Researcher: The binder covers a surface of a Pasteurellaceae integrase made of strands and their adjoining loops, where aromatic side chains lie among charged ones.

The target sequence is: MLKESDLIEDHDYVSKNAKIYKTHLISWRRIFKVNHTQGYITYCEMKWLKNGFKATLKTISIKSFLRWAVADVTPKEAK

The starting design, an 86-residue helical minibinder, is: GININDSVEELKEKIAKLIKEGDKEGIKEIMKLAVSKIKSAEEAKKFISALLTKAYESRGKEFVDFIETLFNSDVKENPELFKALQ

Folding the sequences together gives this model.
Amino acid sequence: MLKESDLIEDHDYVSKNAKIYKTHLISWRRIFKVNHTQGYITYCEMKWLKNGFKATLKTISIKSFLRWAVADVTPKEAK
Amino acid sequence: GININDSVEELKEKIAKLIKEGDKEGIKEIMKLAVSKIKSAEEAKKFISALLTKAYESRGKEFVDFIETLFNSDVKENPELFKALQ
Repeated sequence: MLKESDLIEDHDYVSKNAKIYKTHLISWRRIFKVNHTQGYITYCEMKWLKNGFKATLKTISIKSFLRWAVADVTPKEAK
Repeated sequence: GININDSVEELKEKIAKLIKEGDKEGIKEIMKLAVSKIKSAEEAKKFISALLTKAYESRGKEFVDFIETLFNSDVKENPELFKALQ
């Protein structure tokens, strides 16, 4: 289970219902900013949809983000 | 100018520099070439995620929206990539 210290800027997260590949829908959230003092997180929700790519910027509580997120799926850098 | 032989990674770095400068016309030109070279959904994910992060860091929501719109338009002109992302 993820905790607040697992939330890293420039990292990608998914819920248990997310699909990363194959169907007409691929969805993930990239953290842009974490405000630990005020307890808020700004992320970009990125989705591959039937008719194109969609990016949505949102700010929500860290608690809400943690209820949603199950895994850090940030791509490993190529060497 | 633009070097047609630049890799996707090199083109991404050029776009990131143009984002910091706010040069929307320069970005349009290079984005088309970069997207034409992307061959997989994984490569596309890495590319757009990095650029949207740079757009937000450097210029904020307006540039995030600009990069999203431009990328989406260019992806539709790459039929193999567009299909792979469905």

How do they meet?

Modeller: Mainly through the binder's third and fourth helices, which lie against the target's Trp28, Phe32, Met46, Trp48 and Phe53. All structures and binding changes here are computational predictions, not observations. Each step is compared with the parent sequence, the best design so far.

Researcher: Do aspartate in place of the binder's Lys45, leucine in place of Lys46 and phenylalanine in place of Leu85 favour or disfavour binding?

Modeller: They strongly disfavour it in the prediction, which yields no reliable pose. In the parent, these residues touch the target's Trp28, Pro75 and Trp48, respectively. A negative charge near the target's Asp12 may be unwelcome, but no single swap can be blamed.

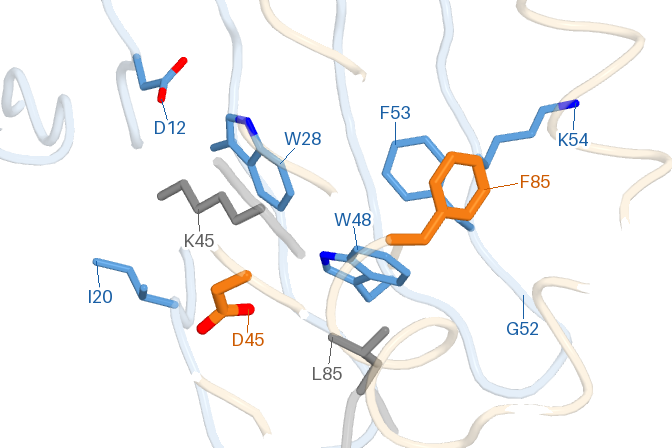
Aspartate for Lys45 and phenylalanine for Leu85, overlaid on the parent pose near the target's Trp28 and Trp48, with old side chains gray, new ones orange and target residues blue. Each close-up shows one of several predicted models, with close polar atoms joined by dashes; some don't hold up in repeat predictions, and the text doesn't count them.

Researcher: I'm worried lysine in place of the binder's Phe82 might wreck binding. Should I be?

Modeller: Yes, binding is predicted to worsen, and the pose becomes uncertain. This fifth-helix phenylalanine only grazes the target's Lys50 and Gly52, so its contacts explain little. Perhaps it supports the binder's own fold.

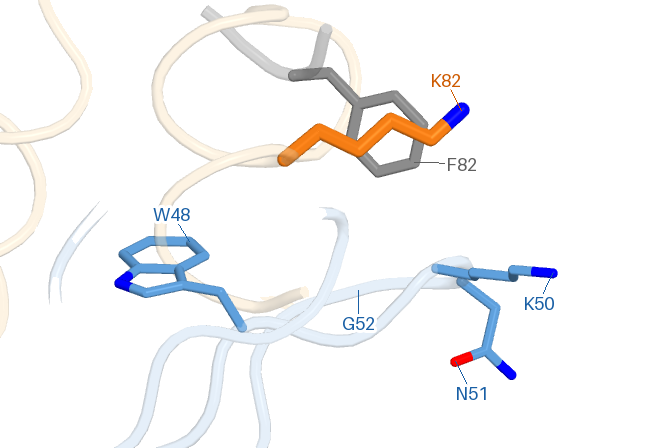
Lysine for Phe82, overlaid on the parent pose near the target's Lys50 and Gly52.

Researcher: Would isoleucine in place of the binder's Lys45 be worth keeping?

Modeller: Not especially; computed binding barely changes. Lysine rests on the target's Trp28 from the third helix, and isoleucine also reaches its His24 and Trp48. The wider nonpolar contact brings no net gain, so lysine stays.

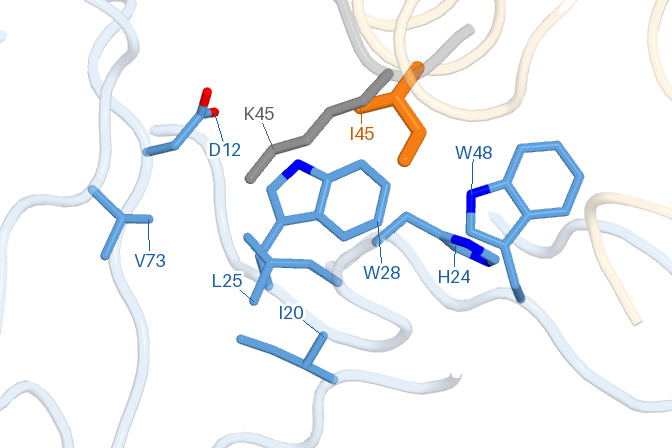
Isoleucine for Lys45, with the target's His24, Trp28 and Trp48.

Researcher: Does lysine in place of the binder's Ser73 improve recognition of the target?

Modeller: Yes, predicted recognition improves, and the swap enters the parent sequence. Neither residue at this fourth-helix position keeps in contact with the target, so the interface doesn't explain the gain.

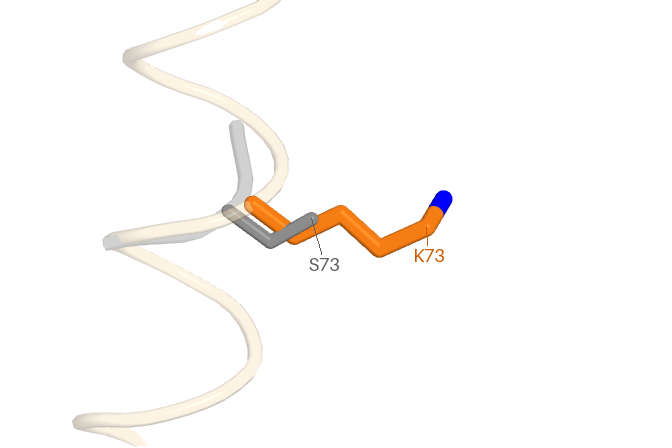
Lysine for Ser73, with no target residue close enough to draw.

Researcher: Could arginine in place of the binder's Lys45 weaken the interaction?

Modeller: Unlikely; it is predicted to strengthen it. Arginine keeps lysine's contact with the target's Trp28, and adds packing against Leu25 and Pro75, a salt bridge to Asp12 and a hydrogen bond to the Val73 backbone. Its long reach and broad guanidinium group probably allow polar bonds that lysine misses and isoleucine cannot make. It is carried forward.

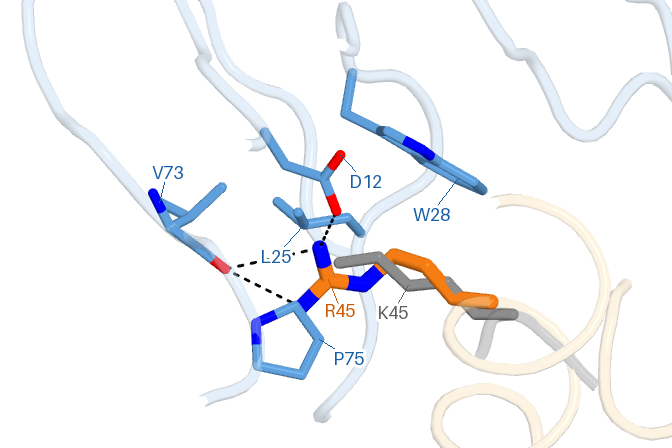
Arginine for Lys45, with the target's Asp12, Trp28, Val73 and Pro75.

Researcher: Should I expect lysine in place of the binder's Glu9, serine in place of Thr53 and leucine in place of Ala84 to leave binding intact, or change it?

Modeller: Change it for the better, by the prediction, so all three join the parent. On the third helix, threonine hydrogen-bonds to the target's Arg30, whereas serine bonds to its Asp10; both touch its Phe32. Binder position 9 has no lasting target contact either way, and position 84 only brushes the target's His24. The binder's Glu42 also gains contact with the target's Pro75. The credit cannot be divided among the swaps.

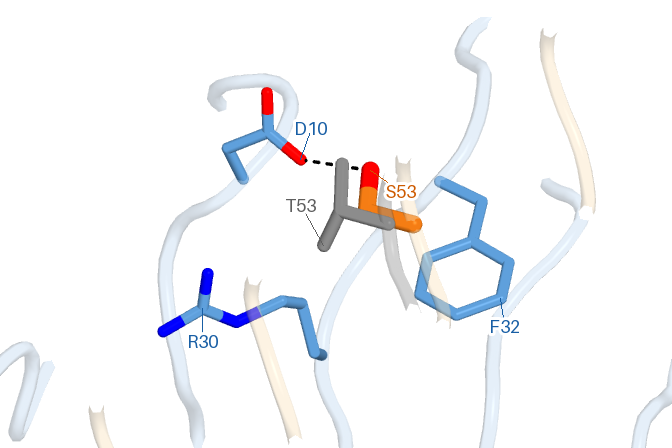
Serine for Thr53, with the target's Asp10, Arg30 and Phe32.

Researcher: Does aspartate in place of the binder's Ser49 favour or disfavour binding?

Modeller: It disfavours modelled binding, so serine stays. This third-helix serine hydrogen-bonds to the target's Trp28 and touches its Arg30 and Met46. Aspartate keeps that bond and forms a salt bridge with Arg30, but loses Met46 and comes close to the target's Asp12. Repulsion and the cost of shedding water may outweigh the new bridge.

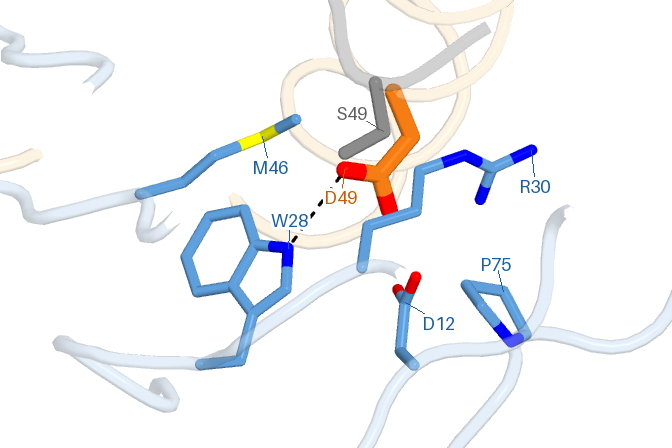
Aspartate for Ser49, with the target's Asp12, Trp28 and Arg30.

Researcher: Should I worry about glutamate in place of the binder's Ile48, asparagine in place of Leu52 and alanine in place of Glu68?

Modeller: Yes, predicted binding falls sharply, with no dependable pose. All three original residues press against the target's Phe53. The leucine also covers its Met46, and the glutamate bonds to its Ala55 backbone. Polar groups probably suit this greasy patch poorly, though the swaps aren't separated.

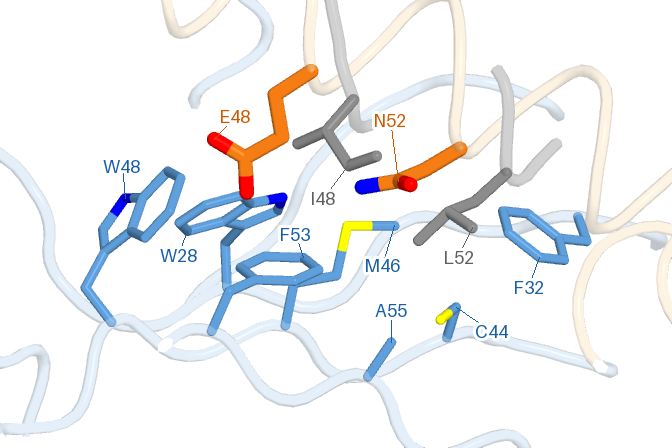
Asparagine for Leu52 and glutamate for Ile48, overlaid on the parent pose near the target's Met46 and Phe53.

Researcher: If tyrosine in place of the binder's Arg59 were adopted, would it be worth keeping?

Modeller: Not especially; predicted binding is much the same. Neither side chain at this third-helix position steadily touches the target, and the parent stands.

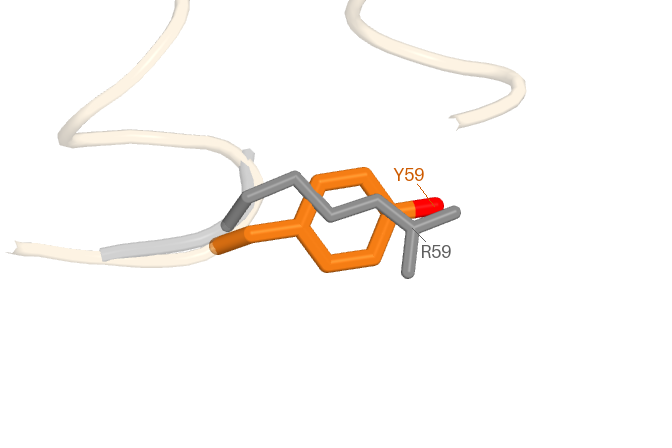
Tyrosine for Arg59, with no target residue within drawing range.

Researcher: Does histidine in place of the binder's Tyr56 confer better recognition?

Modeller: No, computed recognition is about the same. Tyrosine, on the third helix, lies against the target's Phe32, Thr42 and Leu57, and histidine loses only Thr42. A smaller ring seems sufficient, but tyrosine remains.

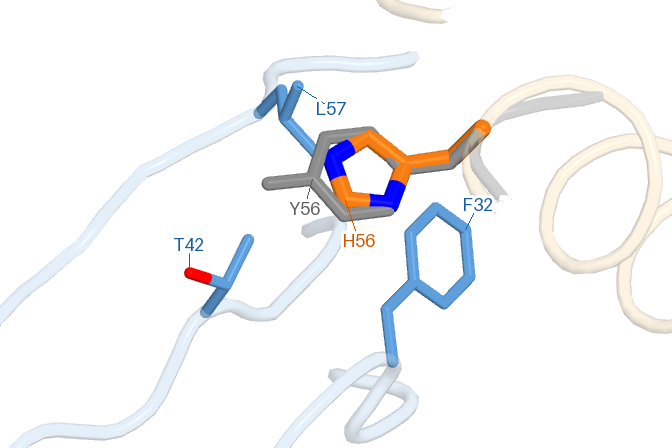
Histidine for Tyr56, with the target's Phe32, Thr42 and Leu57.

Researcher: Could histidine in place of the binder's Ser49, valine in place of Glu68 and asparagine in place of Leu85 weaken the interaction?

Modeller: Yes, greatly, according to the prediction. Histidine keeps serine's partners and adds a hydrogen bond to the target's Arg30. Valine, however, loses the target's Phe53 and the bond to its Ala55 backbone, while asparagine leaves the target's Trp48 for its Leu49 and Lys50. The lost aromatic contacts may matter more than the new bonds, but the blame can't be assigned.

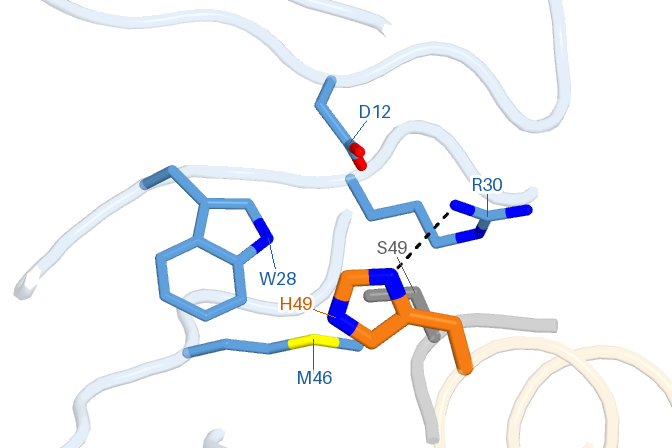
Histidine for Ser49, with the target's Trp28, Arg30 and Met46.

Researcher: Should I expect isoleucine in place of the binder's Leu85 to change binding?

Modeller: No, it should leave predicted binding intact. Isoleucine still meets the target's Trp48 from the fifth helix, and its backbone bonds to the target's His24, while the binder's Gln86 loses the target's Lys50. Either aliphatic shape appears to serve, and leucine stays.

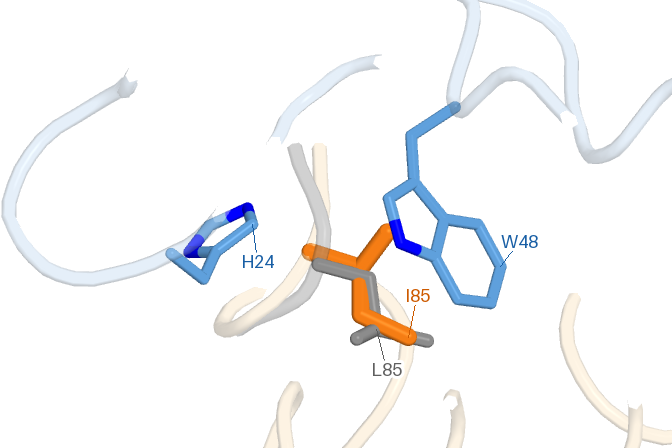
Isoleucine for Leu85, with the target's His24 and Trp48.

Researcher: Comment on arginine in place of the binder's Ser49, aspartate in place of Ser53 and alanine in place of Asn72.

Modeller: Together they heavily disfavour modelled binding, and the binder sits differently. Arginine forms a salt bridge with the target's Asp12 but loses its Trp28 and approaches its positive Arg30. Aspartate loses serine's hold on the target's Asp10 and Phe32, and alanine loses asparagine's bond to the target's Phe53 backbone. Any of these could contribute.

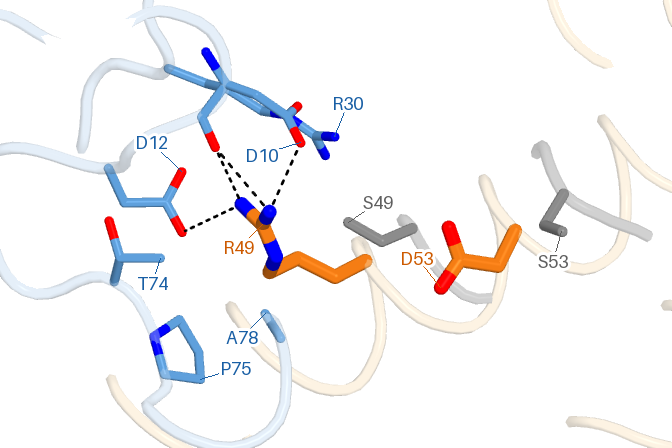
Arginine for Ser49 and aspartate for Ser53, with the old binder overlaid on the new pose near the target's Asp10, Asp12 and Arg30.

Researcher: I'm worried aspartate in place of the binder's Glu68 might spoil binding. Should I be?

Modeller: No, it seems to leave computed binding alone. The shorter acid on the fourth helix keeps the bond to the target's Ala55 backbone, and trades contact with its Phe53 for a salt bridge to its Lys54. These may cancel out, and the parent is unchanged.

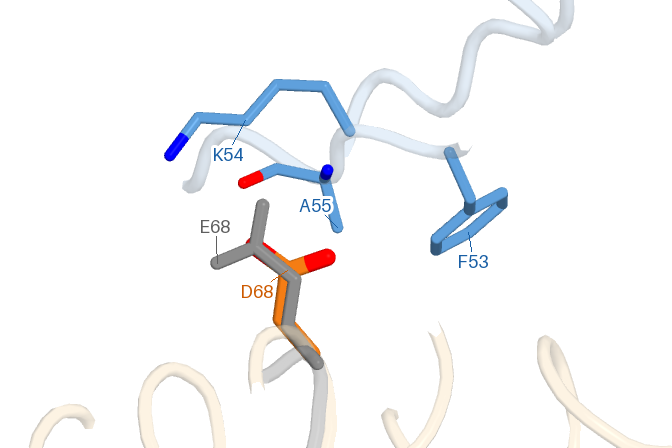
Aspartate for Glu68, with the target's Phe53, Lys54 and Ala55.

Researcher: Would histidine in place of the binder's Asn72 be worth adopting?

Modeller: Not especially; predicted binding hardly moves, so asparagine stays. Histidine preserves the bond from the fourth helix to the target's Phe53 backbone, and its packing shifts to the target's Gly52. The binder's Phe82 gains contacts, while its Glu68 and Lys76 lose their bonds to the target backbone, which suggests those bonds are not indispensable.

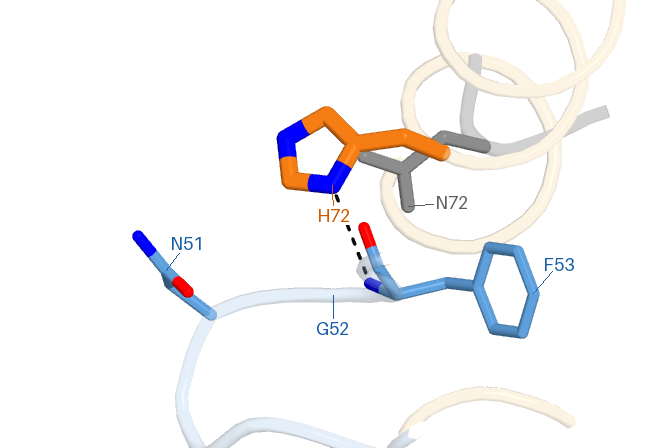
Histidine for Asn72, with the target's Asn51, Gly52 and Phe53.

Researcher: Do phenylalanine in place of the binder's Ile48, lysine in place of Ser49 and tyrosine in place of Leu52 improve recognition?

Modeller: No, predicted recognition is far worse, and no convincing pose emerges. The original residues fit against the target's Trp28, Arg30, Met46 and Phe53. Every replacement is larger, so crowding is plausible, as is repulsion between the lysine and Arg30, though neither cause is isolated.

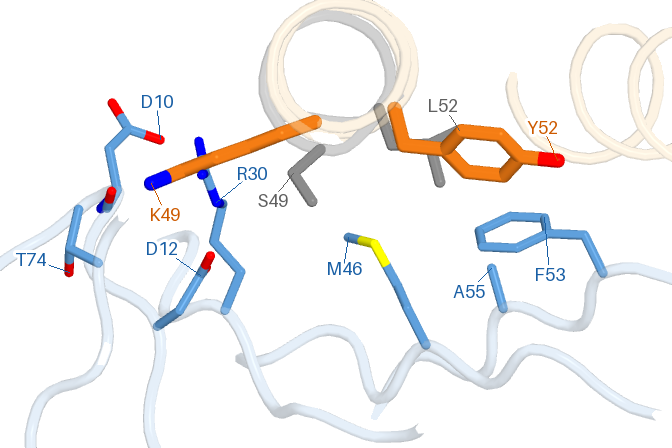
Lysine for Ser49 and tyrosine for Leu52, overlaid on the parent pose near the target's Arg30, Met46 and Phe53.

Researcher: Which design comes out best overall?

Modeller: The parent carrying Lys9, Arg45, Ser53, Lys73 and Leu84. It is predicted to bind far better than the starting design, with a confidently modelled interface.

Its sequence is: GININDSVKELKEKIAKLIKEGDKEGIKEIMKLAVSKIKSAEEARKFISALLSKAYESRGKEFVDFIETLFNKDVKENPELFKLLQ

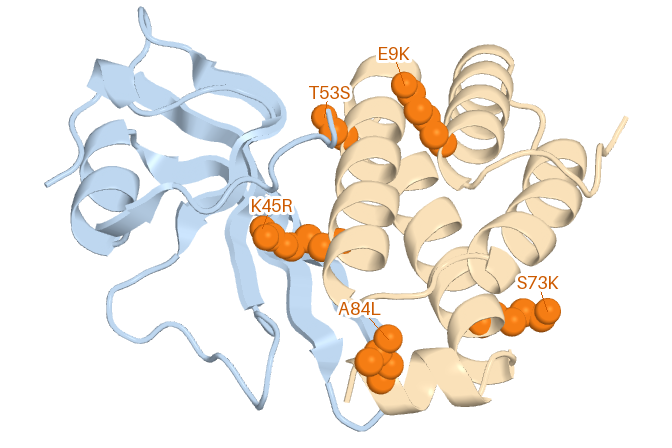
The final complex, with the target pale blue, the binder pale orange and side chains that differ from the start as orange spheres.

Researcher: So what does this target want from a binder?

Modeller: The predictions favour a nonpolar centre, with the binder's Ile48, Leu52 and Phe71 over the target's Met46, Trp48 and Phe53. They also favour an aliphatic side chain at binder position 85, against the target's Trp48, and a ring at position 56, against its Phe32 and Leu57.

Around that centre, they favour arginine at binder position 45, reaching the target's Asp12, and small, neutral serine at position 49, near both Asp12 and Arg30. An acid at position 68 and asparagine or histidine at 72 can bond to the target's strand backbone. The binder's Lys73 helps for reasons the contacts don't reveal, while Lys9, Ser53 and Leu84 are supported only as a group.

The predictions argue against aspartate at binder position 49 and lysine at 82. On the weaker evidence of combined swaps, they also discourage bulky residues at 49, polar or aromatic ones at 48 and 52, and giving up the polar side chains at 68 and 72.